The site on the DUF3562 domain-containing protein from Burkholderia posed a problem of mixed chemistry. Tyrosines and aliphatic side chains lay across its helices and an adjoining loop, flanked by both acidic and basic residues, so a binder had to cover a nonpolar surface while accommodating the charges around it.

The target sequence was: MAAQINVEEIVESIASETRMPKETVSELYEKTLAEYRDGARILDYVALLAAKRVRDDLRQQQKRH

The starting design, an 80-residue minibinder, was: ESEFLKKYIKADKIALRVADKLADEFQKESGLSGEEAKEKAKEILEAFLDLQDENDLPIDDEEAAEKILKKLMKKILKAQ

Here is the predicted structure of the unmutated complex.
Amino acid sequence: MAAQINVEEIVESIASETRMPKETVSELYEKTLAEYRDGARILDYVALLAAKRVRDDLRQQQKRH
Amino acid sequence: ESEFLKKYIKADKIALRVADKLADEFQKESGLSGEEAKEKAKEILEAFLDLQDENDLPIDDEEAAEKILKKLMKKILKAQ
């Protein structure tokens, strides 16, 4: 078991910070993760970047009000 | 489809590729264990992403990204 991406913890953290449903966050995170995973060697960096961009995206949505 | 993600995808893929290269160099230059070097390279990547956010400008030129990431690496090593 070599996969080091803790998707559940990351998704829960983002959902709590952004006050978004976990299902919405999970879907966006998995899609974003898949985009960056192609060609990347260090999954920790992929997980970090995907989490940051999902947070940024959701915060951008909240700024509109 | 996220407008924000579309804006940054190219730049983020470049940052990931450069960060992979720097993790190897970082371990050799710093004398840190593989785990410590990986953690420090993660700090460098986070700082780079913050810089893009502060300037609201994705850095989608590999040479520019590499230069900035190496500058951040040097700063983080001195802070130790």

All structures and all shifts in binding described here came from computation, and none was checked by experiment.

In the starting model, the binder's first helix ran from the target's Asp57 and Arg64, past Arg53 and Tyr36, to the loop bearing Arg41 and Ile42. Its second helix lay against the target's Tyr45, Leu48, Leu49 and Lys52. Every substitution was made in the binder, and each mutant was compared with the parent, meaning the best design up to that point.

The first mutant had valine in place of Ala41, and the modelled interface improved. This second-helix position rested against the target's Tyr45 both before and after the change. Valine's two extra methyl groups probably filled the space beside the ring more completely. The binder's Asp20 also gained a backbone hydrogen bond to the target's Arg41. Val41 was carried forward.

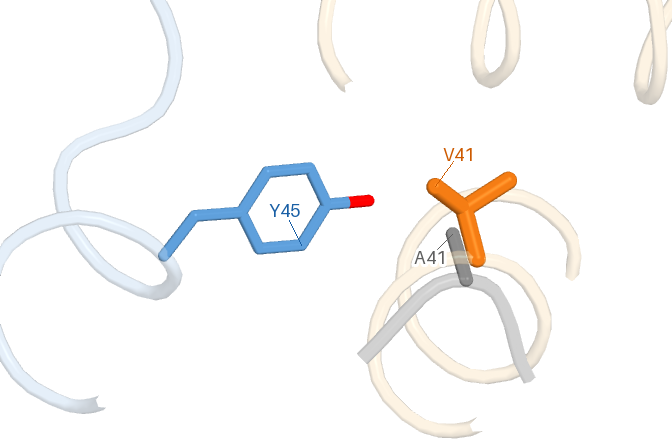
Valine in place of binder Ala41 beside target Tyr45, with the old side chain gray, the new one orange and the target's residues blue. The close-ups each come from a single predicted structure, whose polar contacts are dashed; some don't hold up in repeat predictions, and the text doesn't count them.

Arginine in place of Lys13, together with asparagine in place of Lys42, weakened predicted binding. Arg13 formed a salt bridge and a hydrogen bond with the target's Glu35, which the lysine had only leaned against. Lys42, however, had lain along the target's Tyr45 and Leu48, and the shorter asparagine reached only Tyr45. The binder's Lys38 also lost its backbone hydrogen bond to that tyrosine. Uncovering Leu48 may have outweighed the new polar contacts, although the substitutions were not tested separately. The parent was retained.

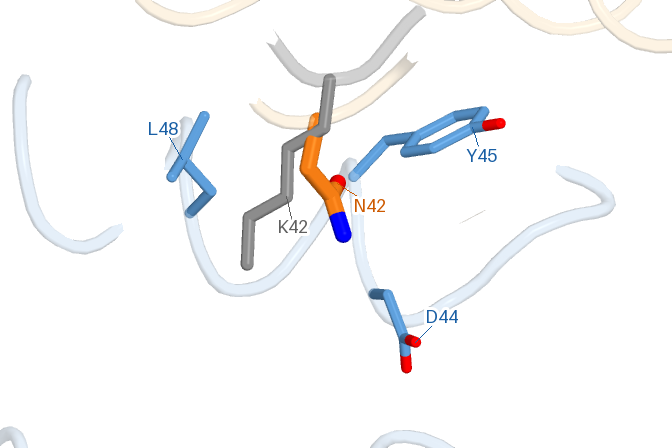
Asparagine in place of binder Lys42, with target Asp44, Tyr45 and Leu48.

With methionine in place of Asp53, predicted binding was essentially unchanged. The aspartate, on the second helix, had formed salt bridges with the target's Lys52 and Arg53 while sitting close to the like charge of its Asp56. Methionine gave up both the attraction and the repulsion and settled against Asp56, so the effects may have cancelled. It was not adopted.

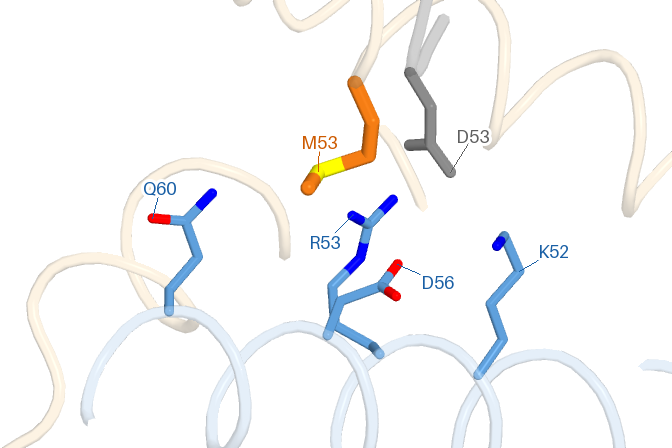
Methionine in place of binder Asp53, with target Lys52, Arg53, Asp56 and Gln60.

Threonine in place of Ala23 had a positive predicted effect. In the parent, this first-helix alanine only grazed the target's Ile42 and Tyr45. Threonine packed against the isoleucine and hydrogen-bonded to the tyrosine. Its pairing of a methyl with a hydroxyl appeared to suit a spot where a nonpolar side chain adjoined a polar aromatic one. This mutant became the parent.

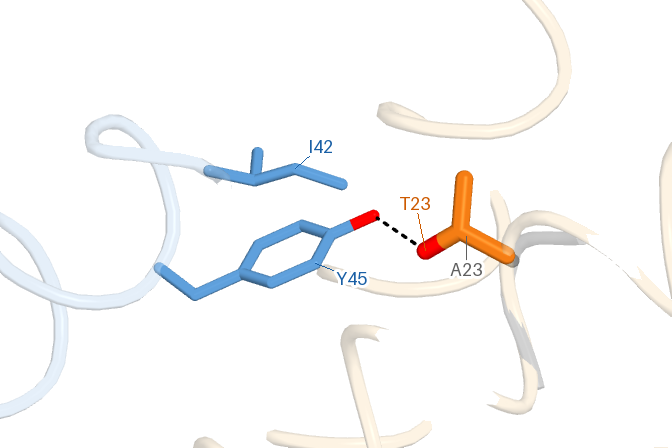
Threonine in place of binder Ala23, with target Ile42 and Tyr45.

The modelled interface deteriorated with phenylalanine in place of Tyr8 and glycine in place of Lys38. Either ring at position 8 lay against the target's Arg53. Lys38, on the second helix, had stretched across the target's Ile42, Asp44 and Tyr45 and formed a salt bridge with Asp44, whereas glycine scarcely met Tyr45. Removal of the lysine side chain was therefore the likelier cause, and glycine may also have loosened the helix. Both substitutions were discarded.

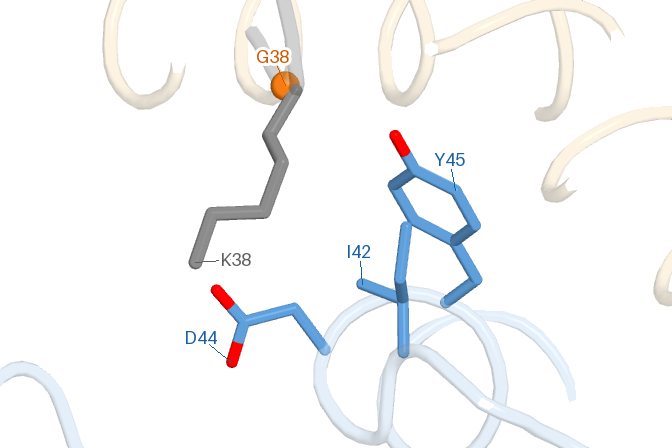
Glycine in place of binder Lys38, with target Ile42, Asp44 and Tyr45.

Proline in place of Thr23, combined with leucine in place of Val41, made predicted binding much weaker. Proline still touched the target's Ile42 but offered no hydrogen bond to Tyr45, and leucine, despite its size, made only marginal contact with that ring. The binder's Asp20 and Asp24 also lost a backbone hydrogen bond and a salt bridge, respectively, to the target's Arg41. Proline lacks the amide hydrogen needed within a helix and may have distorted this stretch, but a poor fit of leucine could also have contributed. The parent stood.

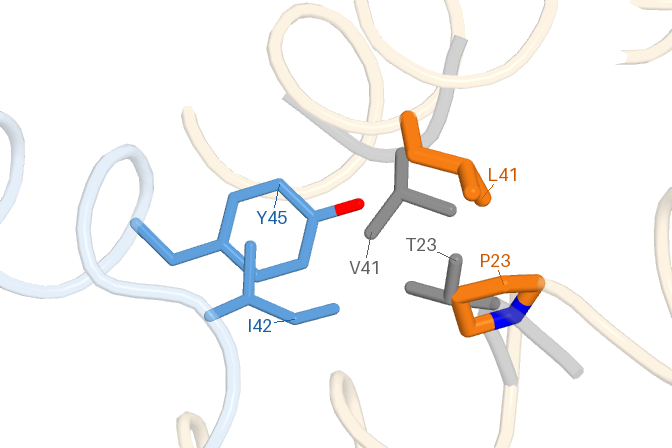
Proline in place of binder Thr23 and leucine in place of Val41, with target Ile42 and Tyr45.

The next mutant carried glutamine in place of Ile9 and isoleucine in place of Leu16, both on the first helix, and the modelled interaction got stronger. Gln9 stayed against the target's Glu35 but left Tyr36, which the binder's Lys13 now touched. Ile16 occupied the same hydrophobic patch as leucine, formed by the target's Tyr36, Tyr45, Val46 and Leu49. A polar neighbor for Glu35 or a closer fit in the patch might have helped, but the contacts did not single out either. Both substitutions were kept.

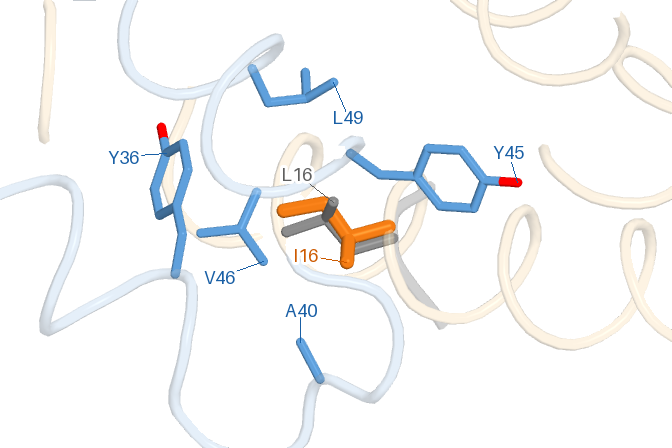
Isoleucine in place of binder Leu16, with target Tyr36, Ala40, Tyr45, Val46 and Leu49.

Methionine in place of Ser2 was predicted to be about neutral. Near the binder's amino terminus, it traded serine's hydrogen bond to the target's Asp57 for contact with the target's Lys31. This peripheral position seemed to accept either interaction, and serine remained.

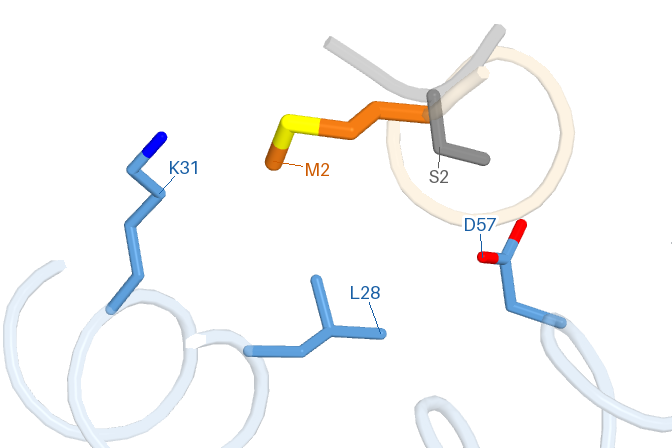
Methionine in place of binder Ser2, with target Leu28, Lys31 and Asp57.

A triple mutant, with alanine in place of Phe4, leucine in place of Ala19 and methionine in place of Leu45, left the modelled interface about as good as before. Ala4 surrendered most of the ring's contact with the target's Arg53, Asp56, Asp57 and Gln60. Leu19 still met the target's Tyr45, as did Met45, which exchanged the target's Leu49 for Leu48. Either the phenyl ring contributed little on that polar surface or the other changes offset its loss. None was carried forward.

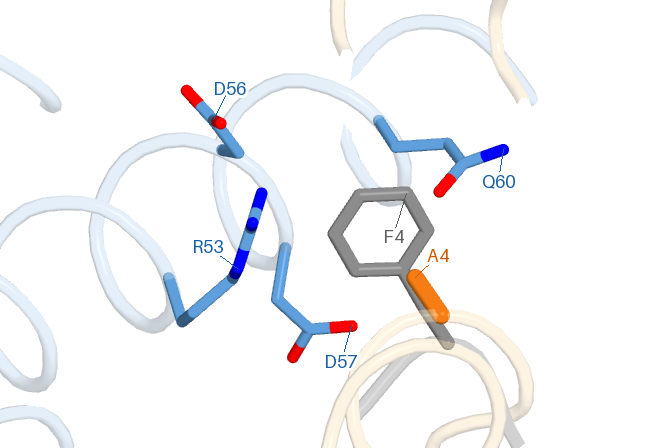
Alanine in place of binder Phe4, with target Arg53, Asp56, Asp57 and Gln60.

Isoleucine in place of Leu5 and arginine in place of Lys38 together had no appreciable predicted effect. Ile5 kept leucine's contacts with the target's Leu28, Arg53 and Asp57, while Arg38 preserved both the packing against the target's Ile42 and the salt bridge to its Asp44. Set beside the glycine mutant, this suggested that position 38 benefited from a long, positively charged side chain of either kind. The parent was unchanged.

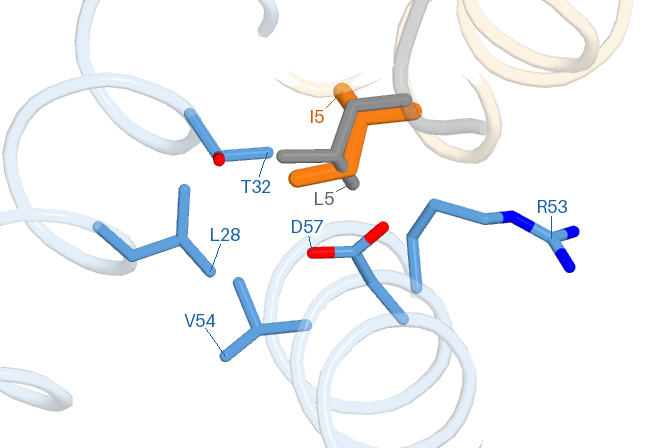
Isoleucine in place of binder Leu5, with target Leu28, Thr32, Arg53, Val54 and Asp57.

Methionine in place of Phe4, accompanied by glutamate in place of Asp20, was expected to help. Met4 retained the contacts with the target's Asp56, Asp57 and Gln60 but not Arg53. Glu20 kept aspartate's hydrogen bonds to the backbone of the target's Arg41 and Ile42, and its longer chain added packing against Ala40, Ile42 and Tyr45. Elsewhere, the binder's Gln9 gained a hydrogen bond to the target's Glu35, and its Lys42 a salt bridge to the target's Asp44. The gain could not be assigned to one substitution, and both entered the parent.

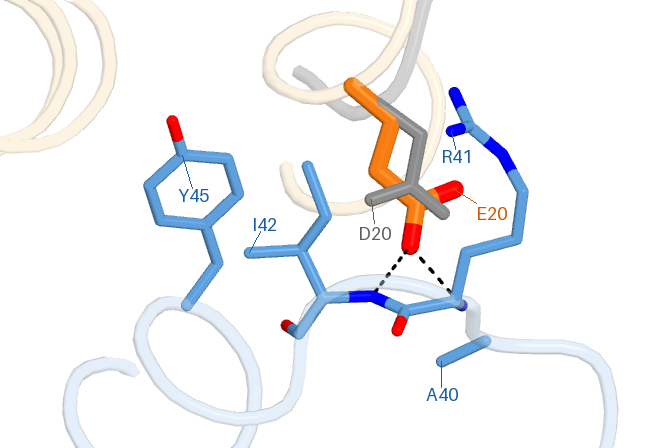
Glutamate in place of binder Asp20, with target Ala40, Arg41, Ile42 and Tyr45.

Predicted binding was stronger with methionine in place of Ala37, glutamine in place of Lys42 and glycine in place of Ala47, all on the second helix. Neither Met37 nor Gly47 touched the target consistently. Gln42 lost the salt bridge to the target's Asp44 but, unlike the earlier asparagine, still spanned Tyr45 and Leu48, hinting that reach mattered more here than charge. Near the amino terminus, the binder's Ser2 and Met4 lost contact with the target's Asp57. These changes did not readily explain the improvement. All three substitutions were carried forward.

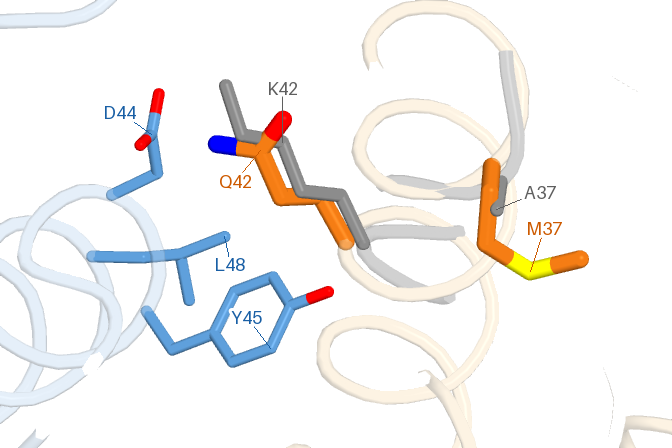
Glutamine in place of binder Lys42 and methionine in place of Ala37, with target Asp44, Tyr45 and Leu48.

Tryptophan in place of Glu20 had a strongly negative predicted effect, and the complex could no longer be modelled reliably. Glutamate had nestled against the target's loop, hydrogen-bonding to the backbone of Arg41 and Ile42. A bulky indole cannot accept hydrogen bonds as a carboxylate does, and it probably crowded the loop as well. Glu20 stayed.

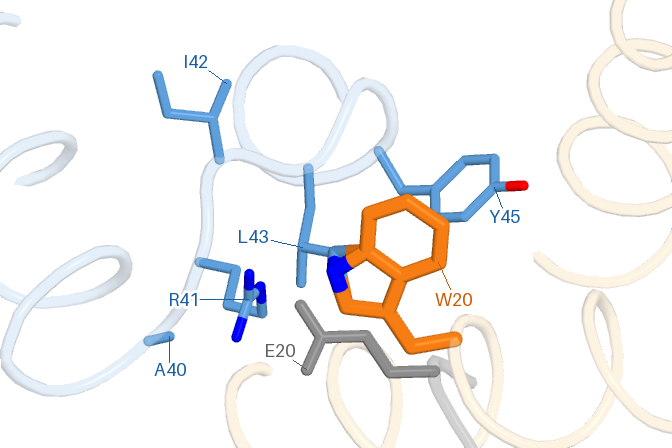
Tryptophan in place of binder Glu20, with target Ala40, Arg41, Ile42, Leu43 and Tyr45.

With arginine in place of Ala19, the modelled interface deteriorated sharply, and no dependable binding arrangement emerged. The alanine had sat against the target's Tyr45. Because leucine had been tolerated here in the triple mutant, added bulk alone was an incomplete explanation. Arginine's greater length and the cost of burying its charge were more plausible causes. Alanine was retained.

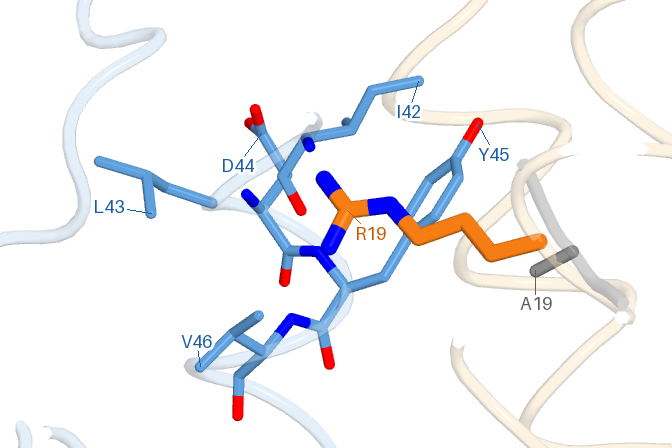
Arginine in place of binder Ala19, laid onto the parent's pose, with target Ile42, Leu43, Asp44, Tyr45 and Val46.

Aspartate in place of Glu20, a reversion, made little difference to predicted binding. It maintained the hydrogen bonds to the backbone of the target's Arg41 and Ile42 but lost the packing against Ala40, Ile42 and Tyr45. The carboxylate thus seemed more important than chain length, which cautioned against crediting the earlier gain to glutamate's extra packing. The parent kept Glu20.

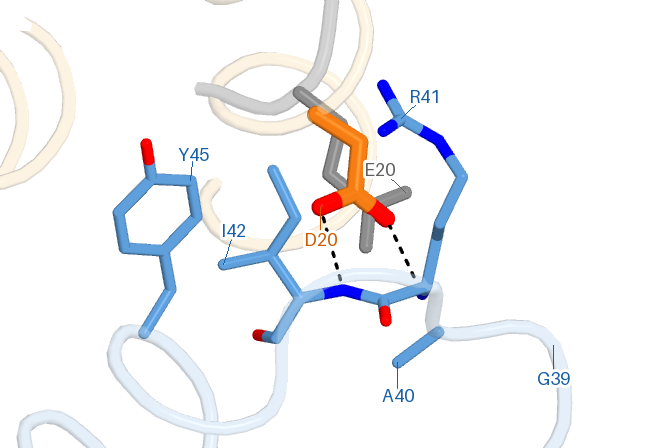
Aspartate in place of binder Glu20, with target Gly39, Ala40, Arg41, Ile42 and Tyr45.

The modelled interaction also held roughly steady with aspartate in place of Glu35 and phenylalanine in place of Leu49. The shorter Asp35 withdrew from the like charge of the target's Asp44. Phe49 kept leucine's contacts with the target's Leu49 and Lys52 and added Leu48. Although both changes looked chemically reasonable, together they brought no clear benefit, and neither was adopted.

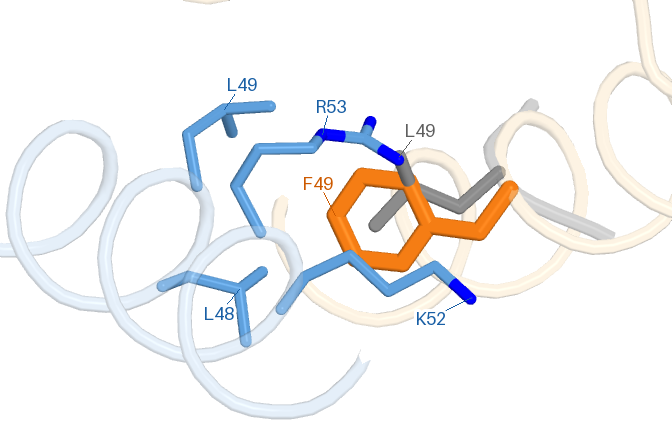
Phenylalanine in place of binder Leu49, with target Leu48, Leu49, Lys52 and Arg53.

The best design overall was the mutant that introduced Met37, Gln42 and Gly47, and it inherited Met4, Gln9, Ile16, Glu20, Thr23 and Val41. Its interface was modelled with confidence, and its predicted binding was much stronger than that of the starting design.

Its sequence was: ESEMLKKYQKADKIAIRVAEKLTDEFQKESGLSGEEMKEKVQEILEGFLDLQDENDLPIDDEEAAEKILKKLMKKILKAQ

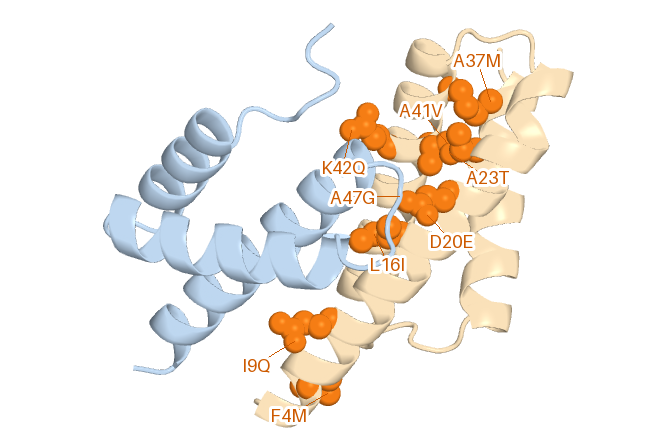
The whole final complex, with the target pale blue, the binder pale orange and the side chains that differ from the start as orange spheres.

Taken together, the predictions favored a binder that enclosed the target's Tyr45 with well-fitted side chains: a branched aliphatic residue at 16, a nonpolar one at 19, threonine at 23 and valine at 41. The last two each helped as single substitutions. The models also favored a carboxylate at binder position 20 for the target's loop backbone, a long basic residue at 38 for the target's Asp44, and enough length at 42 to reach its Leu48, although the last two preferences rested on combined mutants. The binder's Asp12, paired with the target's Tyr36 and Arg53, and its Asp24, paired with Arg41, supported the final interface but were never varied. Binder positions 2, 4 and 53 appeared more permissive. The predictions argued most strongly against tryptophan at 20, arginine at 19 and proline at 23 combined with leucine at 41, and more tentatively against cutting back the side chains at 38 and 42.